A site made mostly of β-strands poses an awkward chemical problem: polar, charged and greasy side chains lie side by side, and a binder must make up for the water it strips from each polar group. Here the site belongs to hydroxyacyl-thioester dehydratase type 2, mitochondrial-like isoform X1, from stony corals (Scleractinia), and the binder is a nanobody. All structures and binding outcomes here are computed, not measured.

Target sequence: MASRTCAALSCPVWSTSPSITPLHMLFLRAWDLIALDGFMMAACFERILASRRSNFLLAARYFASNPSALFKVGNEVEVRRVVSMKDVQAFAHMSGDTNPIHYDDKFARKTRVGQIIVHGVILNGIISAIHGAKLPGPGCMILSQSLKYPAPLFPGEEVLTHVQVTGLRHSIMICQVTCTAVQRGKVVLSGETKLLVPQNLDE

Starting nanobody: QVQLQESGGGLVQPGGSLRLSCAASGTNFGDTTNGWYRQAPGKERELVASINPQGKPVYAESVEGRFTISRDNVKNTLYLQMNSLKPEDTAMYYCRDLRYFSWGQGTQVTVSS

Predicted complex (target, then binder):
């Protein structure tokens, strides 16, 4: 049995779902690139096309295998929004997370915090939305995250979410993420996301 | 209320060095990511360098190897050491605490012969 992909092409090590489109280049996508030897070059498409079209297709292949070249360290997005009690209730219903600290005023008053708090993962949902809509944009996938929740967020507060690219390598983007409760000046989420950048391939 | 005061800019010849400082009051820099940004005339403001609460720095590619960000949590001061300055580094430089939206007045860096 032959291996399909290969070391020869330095393909992204992730499984790559190729939907995508940020600022694209001439590259074609690449997962299965098997250029090795012939067999799979048909799957990657006509190397022959690749002769002159080779330079186009190699450029397209290069950007498909390195889609993070469309971004720079320091690219960033900020979004403000209010997280309402309705948002908290909707998340509780959707997720099944009915921890009474998010829901029951009497219960919450007895806790260390003393009032209802927003589910921390709602903040991560805001981060996910920024990744999927803006940076790096549609078709990205979050591969891993490391998040801390240093202070609670209260329903009705305005949250500033800041996402900054701190690392780029081939199809991988690393971002620093921070959510701040604006009126209190408190960091309510801080951490790092690692993402697979969407590929911008012609069909 | 948070106040950030940038200083240390000036006119310098290509190849020269400057050290920018940002003193903060009303906030603790070590609690979040802080950064230096710059804006040249006619361009958008861009990140130059940032440093997270654990002290890990990140640099824009255009300045990596030439600039060094650091933070003194005792003095609550953020620094940018700029070496091997180029005309392309000419800009107004701002410090920022990522918890806040506002920008200070900045400090001008001009690199020209």
């Amino acid at each position: 049995m032959a291996s399909r992909t290969c070391a020869a092409l330095s393909c992204p090590v992730w499984s790559t779902s190729p939907s995508i489109t940020p600022l694209h280049m001439l590259f074609l996508r690449a997962w299965d690139l098997i250029a090795l030897d012939g067999f799979m070059m048909a799957a990657c498409f006509e190397r022959i096309l690749a002769s002159r079209r080779s330079n186009f297709l190699l450029a397209a292949r290069y950007f498909a295998s390195n889609p993070s070249a469309l971004f720079k360290v320091g690219n960033e997005v900020e979004v403000r929004r209010v997280v309402s009690m309705k948002d908290v209730q909707a998340f509780a219903h959707m997720s099944g997370d009915t921890n009474p600290i998010h829901y029951d005023d009497k219960f919450a008053r007895k806790t260390r915090v003393g009032q209802i708090i927003v589910h921390g993962v709602i903040l991560n949902g805001i981060i996910s939305a920024i990744h999927g809509a803006k940076l790096p944009g549609p078709g990205c996938m979050i591969l891993s995250q490391s998040l801390k929740y240093p202070a609670p967020l209260f329903p009705g507060e305005e949250v500033l979410t800041h996402v900054q690219v701190t690392g780029l390598r081939h199809s991988i983007m690393i971002c620093q993420v921070t959510c701040t409760a604006v009126q209190r000046g408190k960091v309510v989420l801080s951490g790092e996301t690692k993402l697979l950048v969407p590929q911008n391939l012609d069909e | 209320q948070v106040q950030l005061q940038e200083s240390g800019g000036g006119l310098v010849q290509p190849g020269g060095s400057l050290r920018l400082s940002c003193a903060a009051s009303g906030t603790n820099f070590g609690d979040t990511t802080n950064g230096w940004y710059r804006q040249a005339p006619g361009k958008e403001r861009e990140l130059v360098a940032s440093i997270n609460p654990q002290g890990k720095p990140v640099y824009a590619e255009s300045v990596e190897g030439r600039f060094t960000i650091s933070r003194d949590n005792v003095k609550n001061t953020l620094y940018l050491q700029m070496n091997s300055l180029k005309p392309e580094d000419t800009a107004m430089y701002y410090c920022r605490d990522l918890r806040y939206f506002s920008w200070g007045q900045g400090t001008q860096v001009t690199v020209s012969s």

Numbering runs sequentially along each chain, without an antibody scheme. Each trial makes replacements in the parent sequence, meaning the best nanobody so far.

Q: Binder T33 in CDR1 only grazes target Q176, and P53 in CDR2 has no steady partner. Does T33→N + P53→D improve binding to the target?

A: Yes, predicted binding improves, and both replacements are kept. N33 rests against target Q176, while D53 just reaches target S190. An amide and a carboxylate plausibly suit this polar patch, though neither can be credited alone.

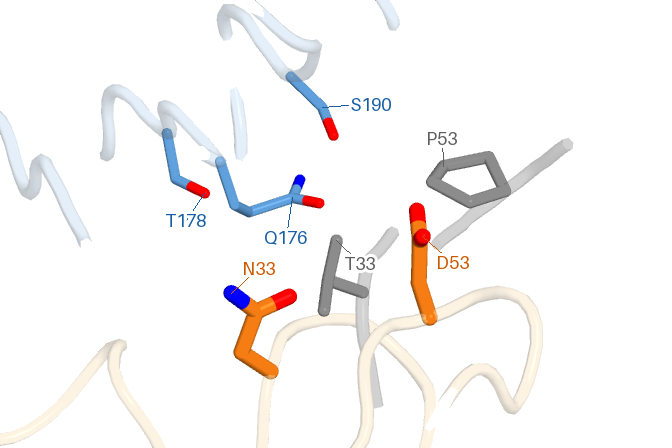
T33→N + P53→D, with old side chains in gray, new ones in orange, and target Q176, T178 and S190 in blue. These views use one predicted model apiece and draw its polar contacts as dashes; the discussion ignores those that don't recur across predictions.

Q: Binder T32 in CDR1 brushes target T178 and V187. Is binding better after T32→Y, or not?

A: It is predicted to be far worse, so T32 stays. The variant cannot be placed on the target with confidence, leaving no contacts to explain the result. The ring may simply be too bulky here.

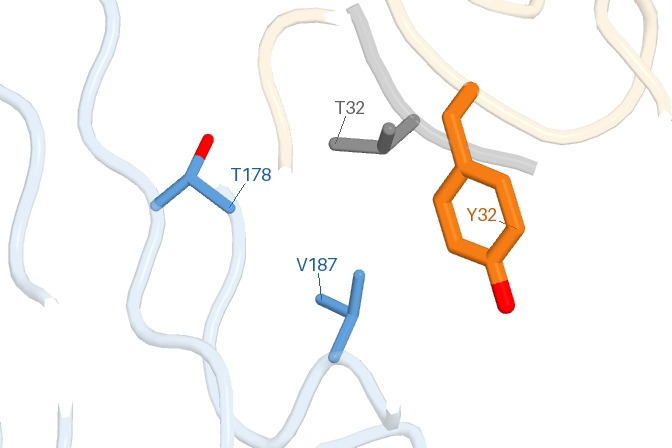
T32→Y beside target T178 and V187.

Q: Binder V58 in CDR2 lies against target T166. Would the V58→T variant outcompete the parent sequence for the target?

A: Yes, it is predicted to, and T58 is carried forward. The T166 contact persists, and elsewhere binder D53 gains a hydrogen bond to target S190, while binder L98 and R99 settle against target T178 and G185, respectively. Threonine keeps valine's branched shape but brings a hydroxyl, which may better suit a polar neighbor.

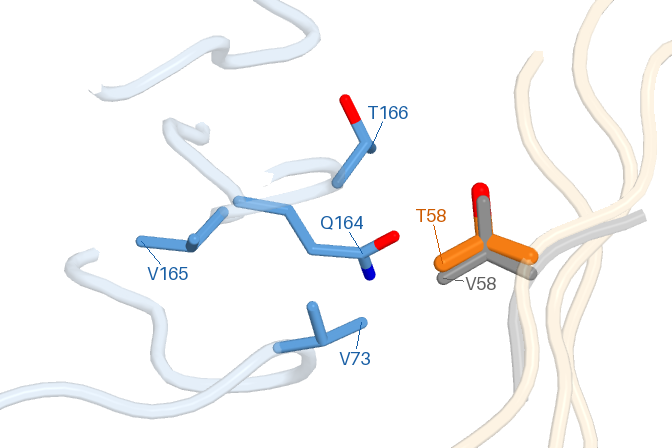
V58→T with target V73, Q164, V165 and T166.

Q: Binder R99 in CDR3 lies across target T180, G185 and V187. Does R99→A improve binding?

A: No, it makes modelled binding far worse, and the parent sequence stands. Alanine only skims target T180 and V187, and binder L98 leaves target T178. Binder N33 gains a hydrogen bond to that threonine and Y100 meets target G185, but these apparently cannot make up for the surface that arginine covers.

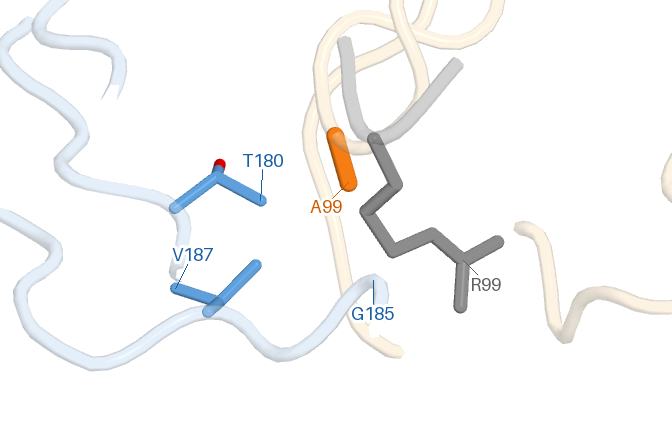
R99→A near target T180, G185 and V187.

Q: In CDR3, binder Y100 has no lasting contact, while F101 sits on target L160 and V182. Is binding better after Y100→R + F101→L, or not?

A: Better, by prediction, and both join the parent sequence. R100 also lacks a steady partner, and L101 keeps only target V182. The contacts do not explain the gain or show which replacement supplies it.

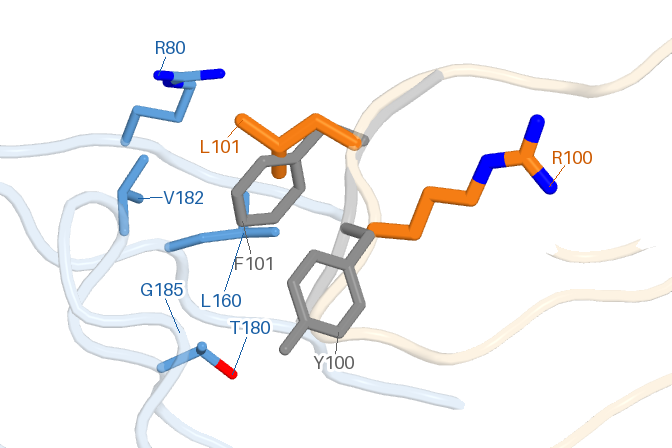
Y100→R + F101→L with target R80, L160, T180, V182 and G185.

Q: Binder L98 in CDR3 presses against target H162 and T178. Would the L98→N variant outcompete the parent sequence?

A: No, it is expected to lose, so L98 remains. Asparagine makes only glancing contact with target T178, T180 and V187. Binder Y37 gains a hydrogen bond to target Q164, but D53 loses its bond to target S190. Slipping off target H162 may be part of the cost.

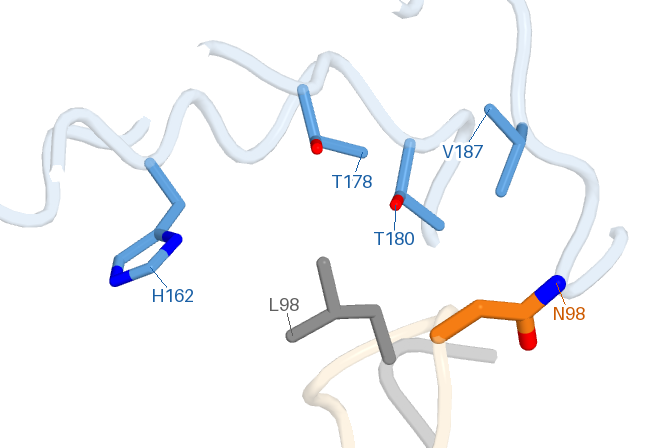
L98→N with target H162, T178, T180 and V187.

Q: Binder D53 in CDR2 hydrogen-bonds to target S190. Does D53→S improve binding?

A: No, computed binding weakens, and D53 is retained. Serine scarcely reaches S190, and the CDR3 contacts shift, with both gains and losses. The longer, charged aspartate is probably the better partner for the target's hydroxyl.

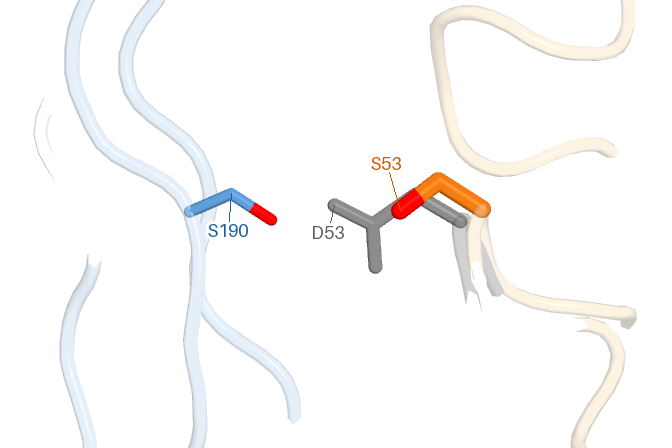
D53→S beside target S190.

Q: Binder K56 in CDR2 forms a salt bridge with target E192. Is binding better after K56→L, or not?

A: It is worse in the prediction, so K56 stays. Leucine finds no stable contact. The likely cost is the lost charge pair, which a hydrocarbon side chain cannot supply.

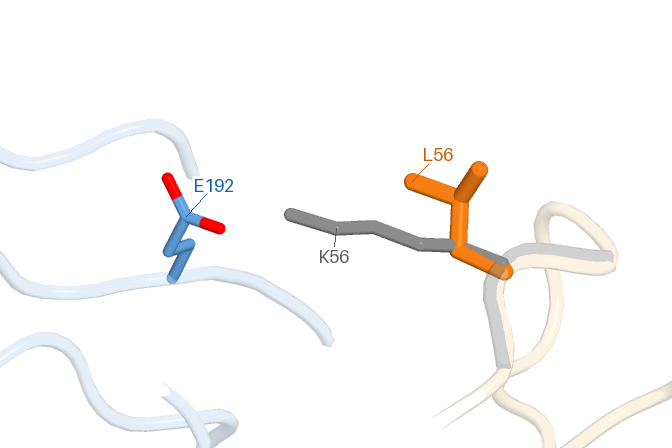
K56→L beside target E192.

Q: Binder T32 lightly touches target T178 and V187, and D53 bonds to target S190. Would the T32→M + D53→G variant outcompete the parent sequence?

A: No, it is predicted to lose by a wide margin, and neither replacement is kept. M32 rests on target V187, but G53 has no steady partner, and binder N52 loses its hydrogen bond to target Q176. Glycine may loosen CDR2, although methionine could share the blame.

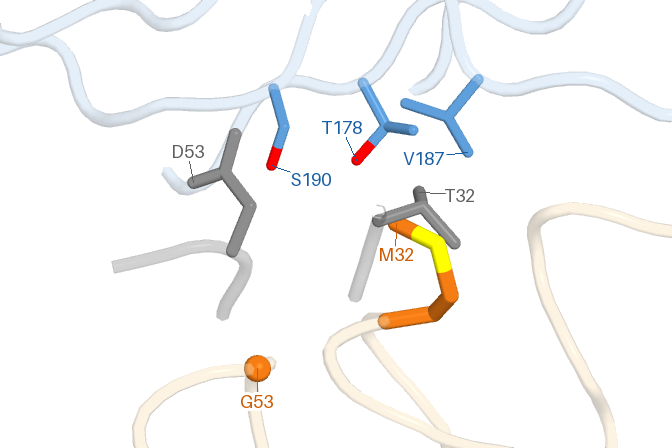
T32→M + D53→G with target T178, V187 and S190.

Q: In CDR2, binder S50 and N52 hydrogen-bond to target Q164 and Q176, respectively. Does S50→M + N52→D improve binding?

A: No, predicted binding is much worse, and the pair is dropped. M50 leans on target Q176, which D52 hardly touches. Both original bonds vanish, as does the one from binder D53 to target S190, though others form outside CDR2. Added bulk and the loss of an amide donor could each disrupt this polar patch.

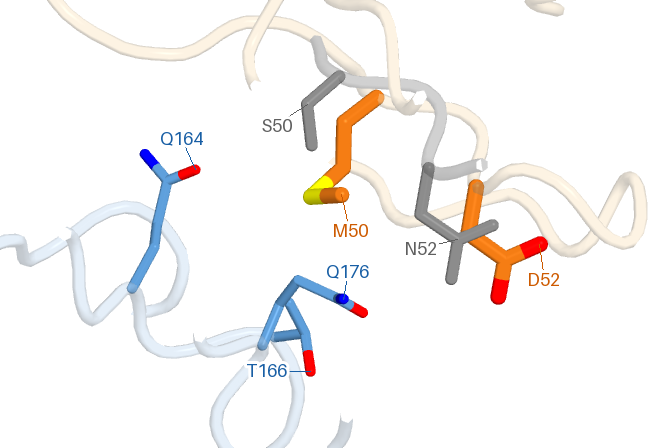
S50→M + N52→D with target Q164, T166 and Q176.

Q: Binder R99, now followed by R100 and L101, rests on target G185 and V187. Is binding better after R99→A in this setting, or not?

A: Better, the model says, and A99 is adopted. Its backbone hydrogen-bonds to target T180, and binder R100 bonds to the backbone of target G185. Binder Y37 also bonds to target Q164 and L101 meets target E78, although L98 leaves target T178. The parent sequence differs from that of the earlier alanine trial only at positions 100 and 101, so those neighbors presumably let a small residue seat the loop differently.

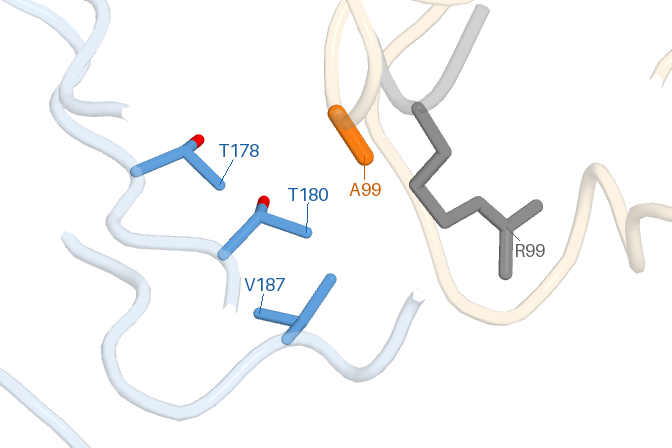
R99→A, with the old binder laid onto the new pose, near target T178, T180 and V187.

Q: Binder S50 hydrogen-bonds to target Q164. Would the S50→G variant outcompete the parent sequence?

A: No, it is expected to lose, and S50 stays. Glycine makes no lasting contact. Binder Y37 and N52 no longer nestle against target E76 and Q176, and binder R96 loses its salt bridge to target E78. The serine hydroxyl may help align the wider interface.

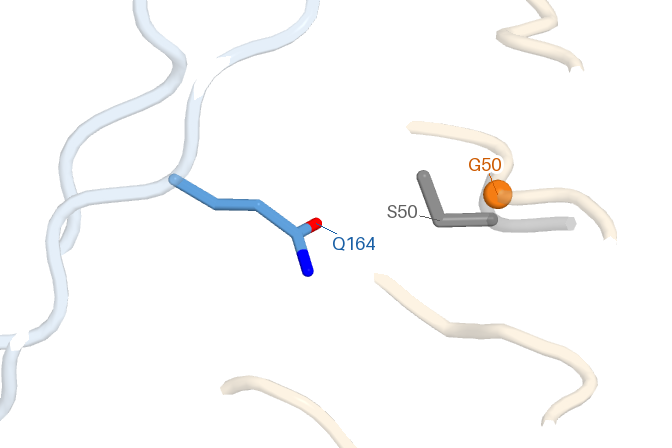
S50→G beside target Q164.

Q: Binder L98 now rests on target H162 alone. Does L98→H improve binding?

A: No, modelled binding is worse, so leucine is kept. Histidine still lies against H162, so the contacts leave the decline unexplained. Its rigid ring may fit less comfortably.

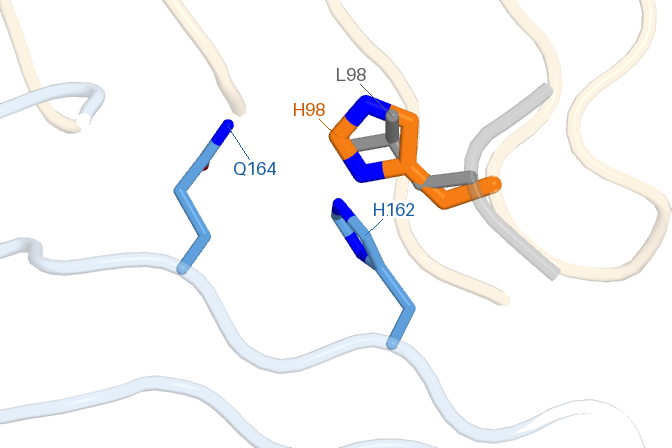
L98→H with target H162 and Q164.

Q: With binder L98 on target H162 and A99 now beside it, is binding better after L98→N, or not?

A: Not better; predicted binding is about the same, and the parent sequence stands. This time asparagine holds on to H162, perhaps explaining why it is tolerated. Binder N33 switches its hydrogen bond from target T178 to Q164, and binder L101 loses contact with target H162.

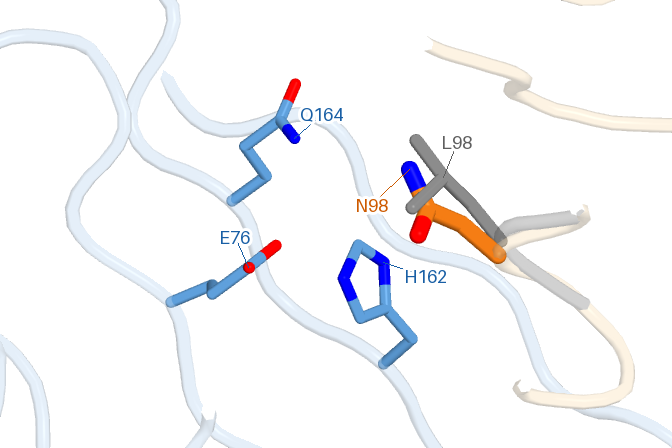
L98→N, with the old binder laid onto the new pose, near target E76, H162 and Q164.

Q: Binder A99 bonds through its backbone to target T180. Would the A99→M variant outcompete the parent sequence?

A: No, it is predicted to lose heavily, and A99 stays. Methionine lies against target T180 and G185, but the backbone bond disappears, along with the bond from binder R100 to G185. In this version of the loop, a long side chain probably obstructs both.

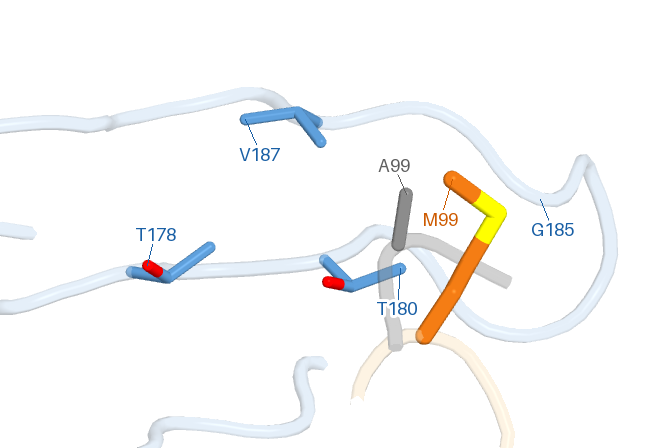
A99→M with target T178, T180, G185 and V187.

The best design carries T33→N + P53→D + V58→T + R99→A + Y100→R + F101→L. It is predicted to bind far better than the starting nanobody, with a confidently modelled interface.

Final sequence: QVQLQESGGGLVQPGGSLRLSCAASGTNFGDTNNGWYRQAPGKERELVASINDQGKPTYAESVEGRFTISRDNVKNTLYLQMNSLKPEDTAMYYCRDLARLSWGQGTQVTVSS

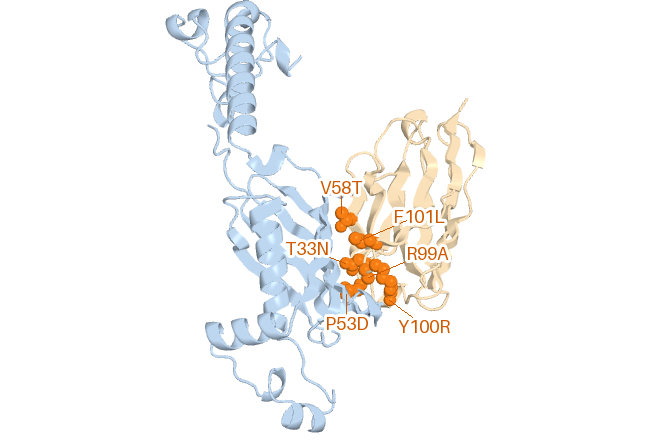
The final complex, with the target in pale blue, the binder in pale orange, and side chains that differ from the start as orange spheres.

The predictions favor a binder that meets these strands with well-placed polar groups. Binder S50 offers a small hydroxyl to target Q164, and the amides of N33 and N52 bond to target T178 and Q176. Charges are complementary: binder D53 pairs with target K148 while bonding to S190, binder K56 pairs with target E192, and binder R96 with target E76 and E78. Binder threonine is preferred to valine at 58. Framework Y37 and L47 also support the interface, though they, like R96, are never varied.

In CDR3, the predictions favor leucine at 98 against target H162, with asparagine tolerated in the final loop. Alanine is favored at 99 only in the loop carrying R100, which bonds to target G185, and L101, which covers target E78, L160 and H162. They argue against tyrosine at 32, histidine at 98, methionine at 99, and giving up the hydrogen bonds or charge pairs of CDR2.